# Designing a minibinder against a bacterial glucose/sorbosone dehydrogenase domain

Target, a glucose/sorbosone dehydrogenase domain-containing protein: MQFNPDGSEGKIYAEGLKNSVGLALYPNTNQIWASNNGRDWLGDNLPPEEINIIKEGRHYGWPFCYGDKIPDPKMGNASFCKNTEPPVFEMQAHSAPLGLTFYTGSQFPKEFHGDLFVAFHGSWNRSVPTGYKVIRIKIKDNKPISIEDFASGWLKGTTRTARPVGVLVNKDGSLLISDDSGGKIFRISYSK

Starting binder, 90 residues: GRFHLTAEPNRAPQRAFRAQRYLQRKYEGSPEFLEIAALGTRGAEEVWRRAAAGEEIDFDEVFDEVAEDFADLPGLEEVVDEMKRIARAN

Here is the predicted structure of the unmutated complex.
Amino acid sequence: MQFNPDGSEGKIYAEGLKNSVGLALYPNTNQIWASNNGRDWLGDNLPPEEINIIKEGRHYGWPFCYGDKIPDPKMGNASFCKNTEPPVFEMQAHSAPLGLTFYTGSQFPKEFHGDLFVAFHGSWNRSVPTGYKVIRIKIKDNKPISIEDFASGWLKGTTRTARPVGVLVNKDGSLLISDDSGGKIFRISYSK
Amino acid sequence: GRFHLTAEPNRAPQRAFRAQRYLQRKYEGSPEFLEIAALGTRGAEEVWRRAAAGEEIDFDEVFDEVAEDFADLPGLEEVVDEMKRIARAN
């Protein structure tokens, strides 16, 4: 994907992103949605993981802020954080969202069309492990409205059997999921 | 109707993912970051699609093909060489 906000110099500059691995275009737009991983060591429930819409010239908070303009306990400045771009969706801290994609296929039932799928790589520094799954964020009126588990079973107690890193809609409309720990390709298909 | 989950061993996507992650960490904060991240993502996705289709993966070939869409990226040749090195390194 190529970014051309002003022609010949051709780049979208965004600041304050931490470990933003996944990028996806909102269907039929040039709007970039990105996953973001927050810092460690703020306890089990902070900071929330984020989905951001990437806008030219905006600051997304890190390392000074997280979530919706919330100052970092050590690095924060409330005046600065007021000028940062908040996420469009927050998710469970330490889930490690990586790859994401909007479902643009037709194989799945219509209720899934246009929804956002996110790979949760999974926690390493949480008292009760979380993640190790693929989640579905429902999209309504071009906005994320809710989250639910879609594919799970790769974390059983503290035993981890896969770590999802990416999601991709295959040409046939199945959803592919890549796994970095076990070296597998998972495929989720739907049949009547 | 119902959903079906299948799995097959294939480490090619994992190797391309490592290259993607390396680029993202190295170039975080640079003016080229989003374009380099997109390149790494496109490379990993293409490896993934070909692996899922049962193709034998030539990382150098895949990354060179994907890179054709990024001709305007300063230092493209070096970035692609890094991708190849990381993906080949197991």

The binder's first strand pairs through backbone hydrogen bonds with the target strand running from I185 to S191. Helix 1 lies against target V21, V165 and D180, while helix 2 covers the area around target L168, L176 and I185.

All structures and binding outcomes here are computed predictions, not measurements. Each variant mutates the best binder so far, the incumbent, and is compared with it.

## The strand's hydrophobic contact

The first variant combines F3W and E32D, and predicted binding is essentially unchanged. Binder F3 nestles among target F108, F112, F150, I188 and Y190. Tryptophan keeps these neighbours and adds P109, although binder L5 loses target I188. D32, on helix 2, gives up a faint contact with target K11.

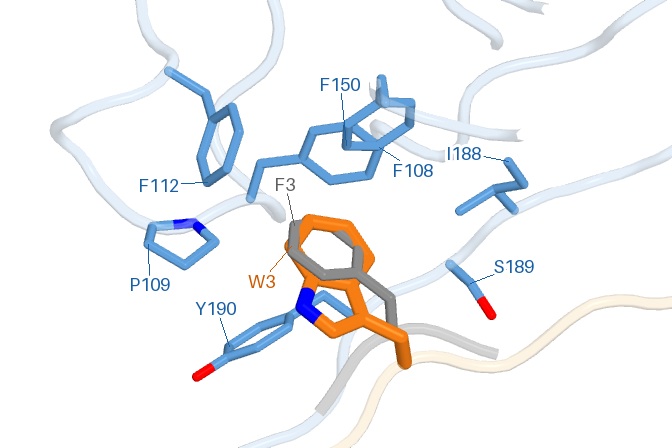
F3W beside target F108, P109, F112 and Y190, with the old side chain gray, the new one orange and target residues blue. Dashes in these pictures mark polar contacts in a single prediction; the text goes by what most predictions agree on, which may be fewer bonds.

With F3L and E8Q, predicted affinity again holds level. Leucine loses target F112 but keeps the rest of the cluster, suggesting that an aromatic ring is optional. Q8 retains the strand's backbone bond to target I185. The starting design remains the incumbent.

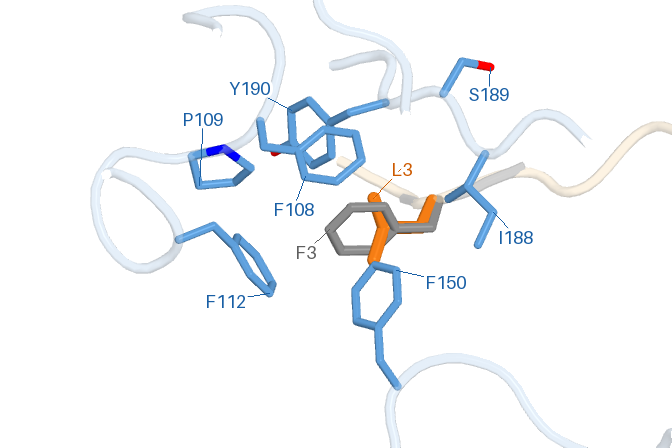
F3L among target F108, F112, F150, I188 and Y190.

## The face of helix 2

Next come A38R and T41Q, and the modelled interaction gets stronger. T41 has no consistent partner, whereas the longer glutamine rests against target L23 and hydrogen-bonds to its backbone. R38, like the alanine, only grazes the target. On helix 1, F17 and Q20 gain contacts with target V21. The added reach plausibly helps, but neither mutation is tested alone. Both carry forward.

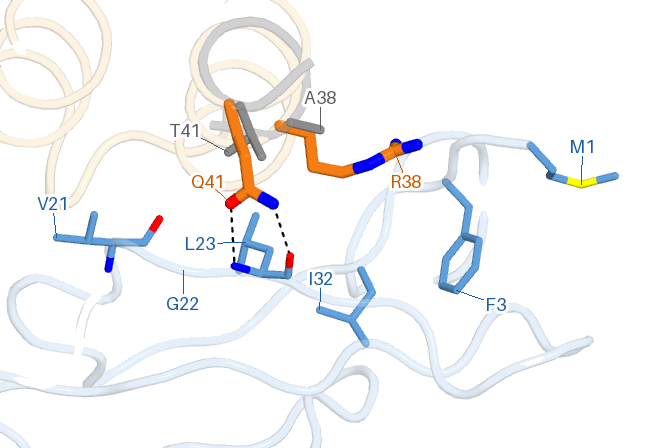
T41Q and A38R near target V21, G22, L23 and I32.

Pairing R2K with W48L makes predicted affinity rise sharply. K2 keeps the arginine's backbone bond to target S191. At position 48, leucine retains target L168, L176, S178 and I185 but releases G166, V167 and I177. Binder F17 leaves target V21 for G166 and S178, and binder Q14 gains target G183.

My inference is that the bulky tryptophan keeps helix 1 from settling in, though R2K may contribute. This variant becomes the incumbent.

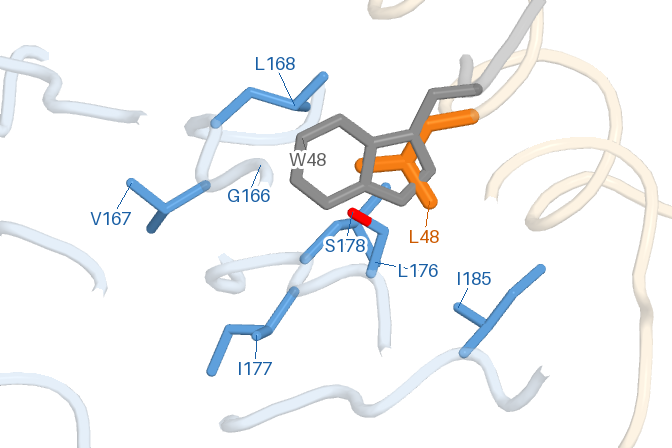
W48L against target G166, L168, L176, S178 and I185.

## The strand's far end and the loops

Under A7M and P74F, predicted binding is reduced. Methionine adds target K184 to alanine's contact with F186, and binder E8 gains a salt bridge to target R187. However, binder N10 loses its backbone bond to target G183 and its contact with I185. Position 74 stays off the interface, but replacing a loop proline could affect the fold. Either mutation may be responsible, and neither is kept.

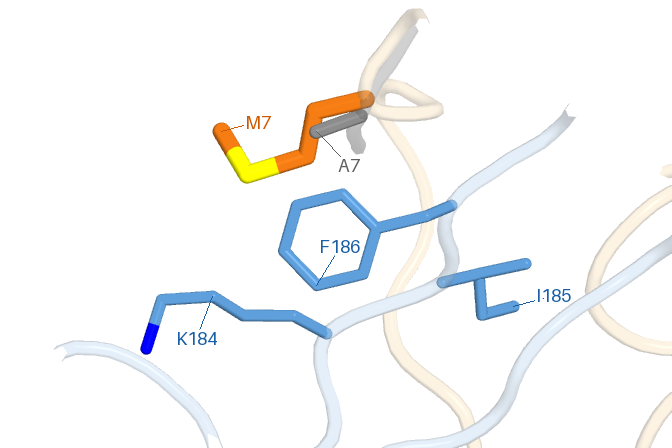
A7M beside target K184, I185 and F186.

E28D with Q41M leaves the modelled interaction about as strong. Loop residue E28 touches target K18 and bonds to the N19 backbone, while the shorter aspartate engages only N19. Methionine cannot reproduce Q41's hydrogen bond to target L23, so that bond looks dispensable here.

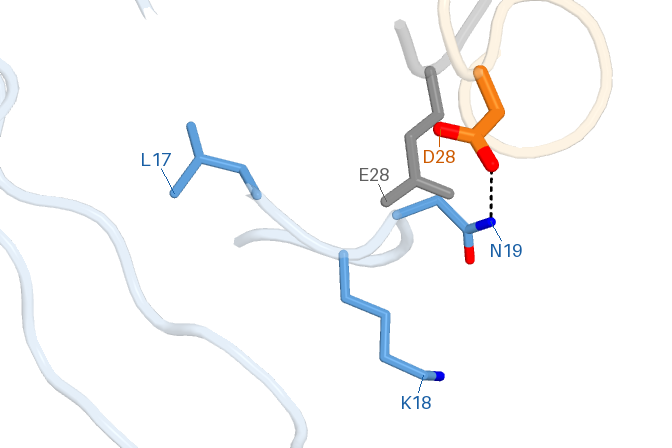
E28D near target L17, K18 and N19.

Predicted affinity barely moves with E28Q and E35D. Q28 stays against target K18 and shifts its hydrogen bond to that residue's backbone, suggesting that the negative charge is unnecessary. On helix 2, D35 brushes target K11, where E35 has no lasting contact.

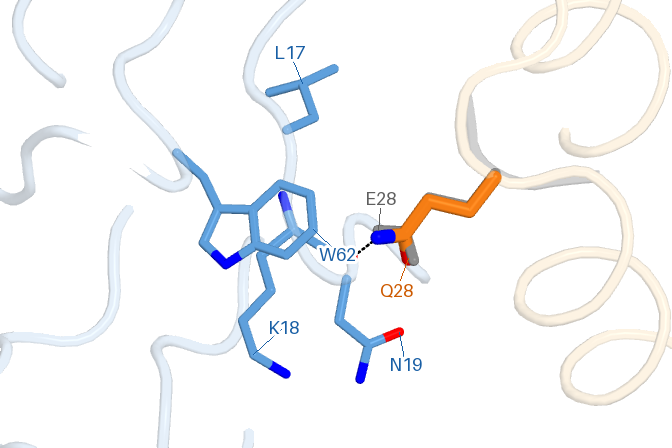
E28Q near target K18, N19 and W62.

## The strand's tip and the flanks of helix 2

For K2E and E45Q, predicted binding is unchanged. Position 2 keeps its bond to target S191 despite the charge reversal, as expected for a backbone interaction. Q45 leans on target L168 just as glutamate does.

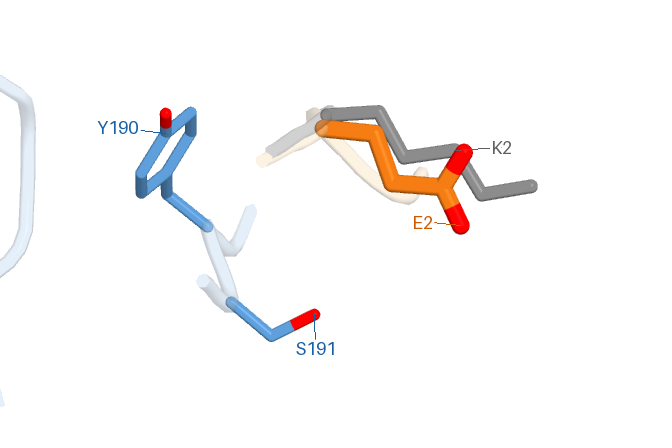
K2E beside target Y190 and S191.

R49T plus A52E yields no clear change in predicted affinity. Position 49 skims the target with either side chain. E52 keeps alanine's contacts with target L176 and I185, and replaces a backbone bond to R187 with a salt bridge and a hydrogen bond to N170. The cost of stripping water from charged groups may cancel the gain.

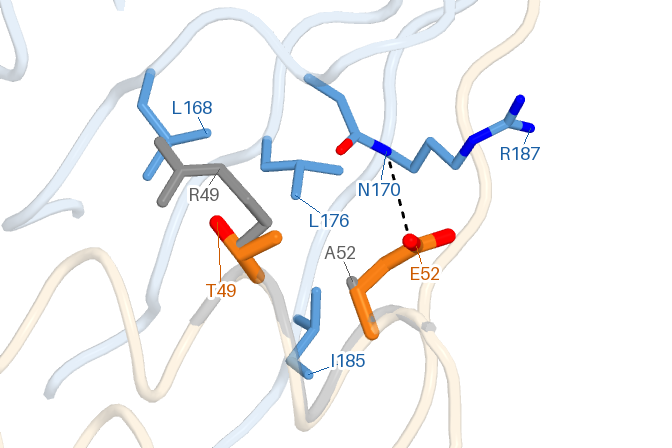
A52E and R49T near target L168, N170, L176 and R187.

The modelled interaction stays level with E32S and E35I. Serine drops a marginal contact with target F3. Isoleucine brings the previously unengaged position 35 against target M1 and K11, and binder R38 picks up target M1 and F3. This extra contact at the rim appears to be worth little.

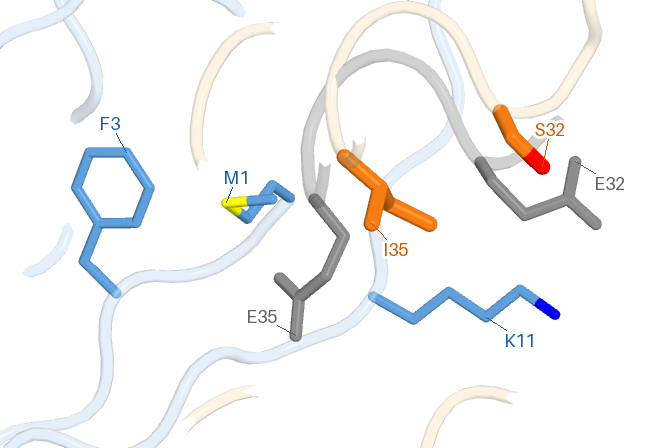
E35I and E32S near target M1, F3 and K11.

When E45D joins A51D, predicted affinity falls. D45 still touches target L168, while D51 presses against target I185, which alanine only grazes. Binder F17 slips from target G166 and S178 back to V21, and binder Q14 loses target G183, undoing the earlier shift of helix 1. A carboxylate against hydrophobic I185 is a likely cause, although D45 cannot be excluded. The incumbent stays.

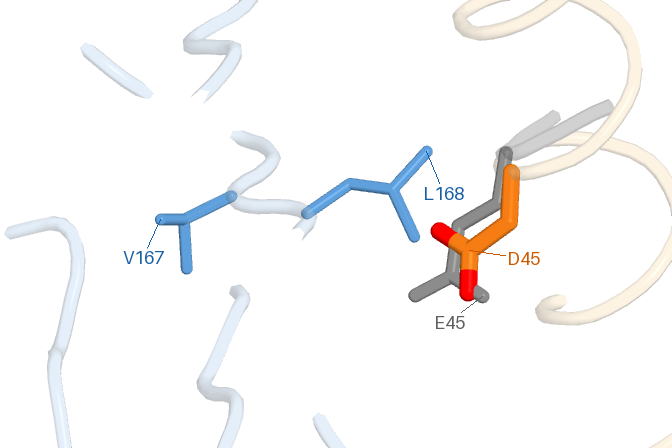
E45D beside target V167 and L168.

## Along the strand and its neighbouring helices

A7P and F17Y together leave predicted binding much the same. Proline keeps alanine's contact with target F186, and binder E8 gains a salt bridge to target R187. Y17 holds target V165 but loses G166 and S178, so those F17 contacts alone probably do not explain the earlier large gain.

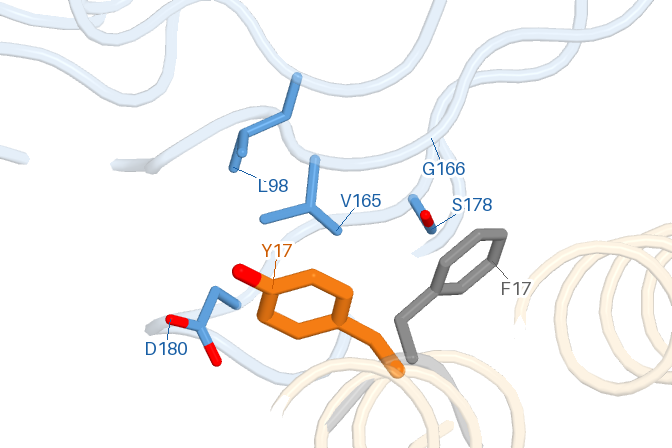
F17Y near target V165, G166, S178 and D180.

With A7L and R38M, predicted affinity neither rises nor falls appreciably. M38 lies against target F3 and L23, firmer contact than arginine makes. L7 reaches target K184 as well as F186, just as methionine does, which argues against size alone explaining the A7M/P74F result.

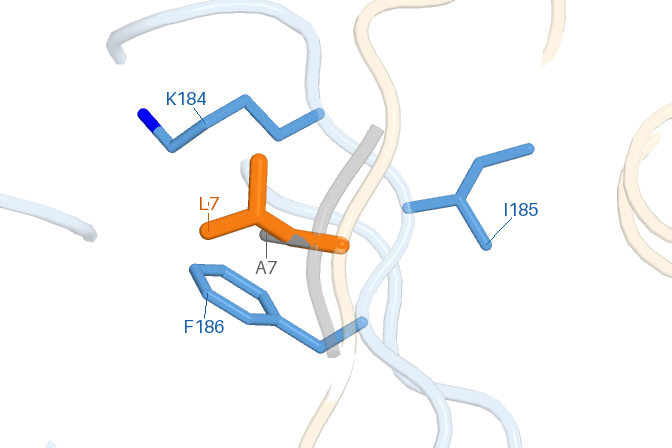
A7L beside target K184, I185 and F186.

Combining H4R with E35D has little effect on the modelled interaction. Arginine loses histidine's hydrogen bond to target S191 but preserves backbone pairing with S189, which seems to suffice. D35 makes only glancing contact with target F3 and G7.

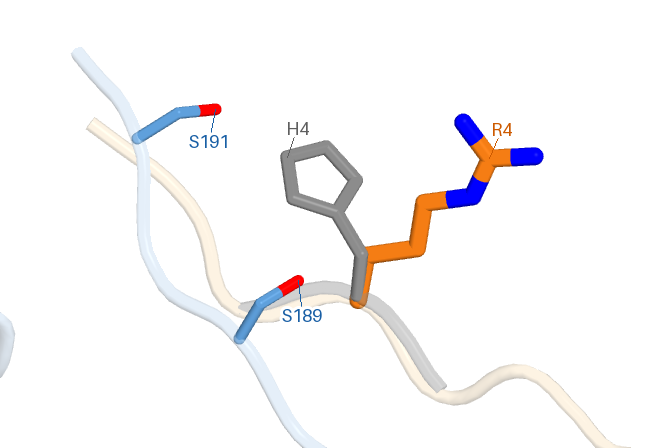
H4R next to target S189 and S191.

## Charged positions on the helices

E35D appears again, with E45R, and predicted binding is about unchanged. D35 grazes target K11. R45 keeps the contact with target L168 and adds a hydrogen bond to the L100 backbone. Since glutamate, glutamine and arginine all serve, charge at position 45 seems unimportant.

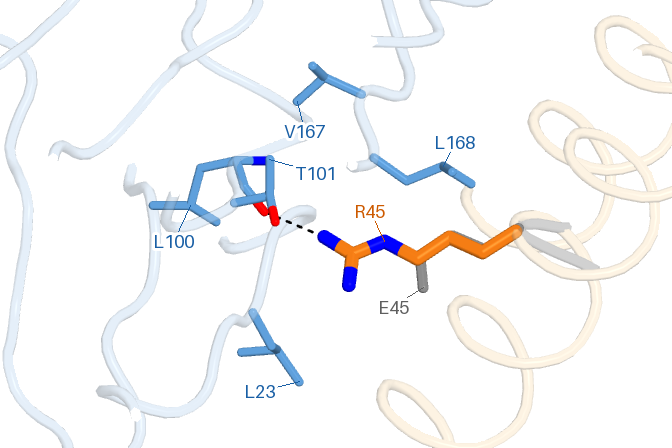
E45R near target L100, V167 and L168.

R18M and R49Y keep predicted affinity near the incumbent's. Methionine forfeits binder R18's salt bridge and hydrogen bond with target D180, while Y49 turns a light touch on target L168 into real packing. The two may offset each other, or both may matter little.

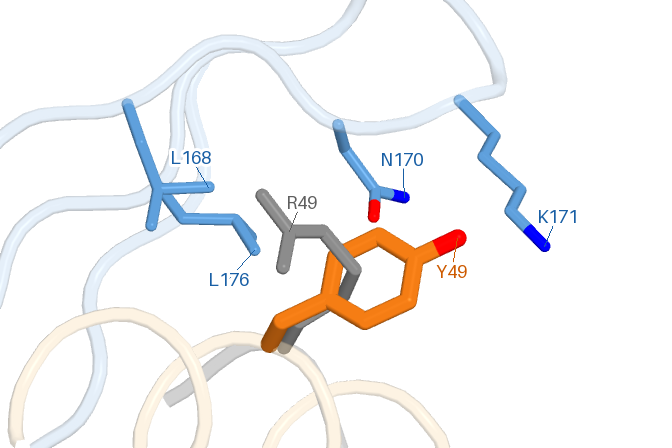
R49Y near target L168, N170, K171 and L176.

After R11Q and E32D, the modelled interaction is no different to speak of. Q11, like the arginine, only skims target G183, and D32 loses a faint contact with target F3. Both positions appear peripheral.

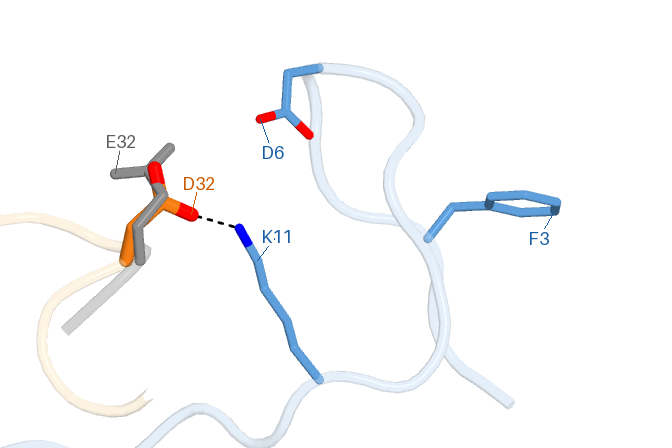
E32D near target F3, D6 and K11.

## What this target wants from a binder

The best design carries R2K, A38R, T41Q and W48L. Its predicted binding is greatly improved over the start, and its interface is modelled with confidence.

Final binder: GKFHLTAEPNRAPQRAFRAQRYLQRKYEGSPEFLEIARLGQRGAEEVLRRAAAGEEIDFDEVFDEVAEDFADLPGLEEVVDEMKRIARAN

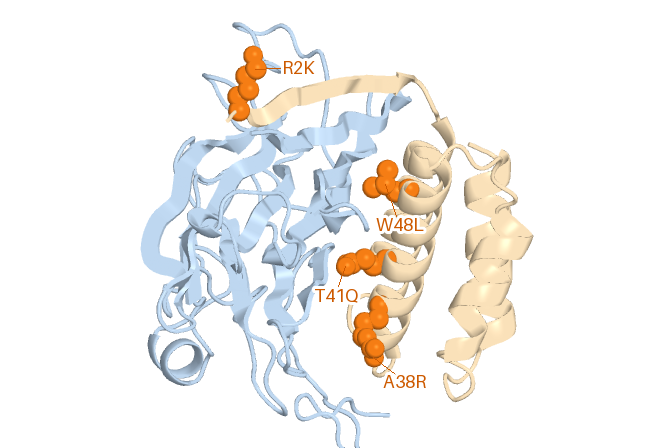
The final complex, with the target pale blue, the binder pale orange and side chains that differ from the start as orange spheres.

The predictions favor a binder strand paired along target I185 to S191, with binder N10 extending the backbone bonding to target G183. Binder position 3 suits a hydrophobic side chain (F, W or L) facing target F108, F150, I188 and Y190, while positions 2, 4 and 8 tolerate the polar swaps tried.

On helix 2, they favor leucine over tryptophan at 48, against target L168, L176 and I185, though that evidence comes from a paired change. Longer side chains at 38 and 41 suit the area around target L23. On helix 1, the favored arrangement puts Q14 at target D180 and G183, and an aromatic residue at 17 against target V165.

The combinations to avoid are A7M with P74F, and E45D with A51D; keeping P74 and a small, uncharged residue at 51 is the cautious choice. Extra contacts at the rim bring no clear predicted gain, so the fit of the central side chains deserves attention first.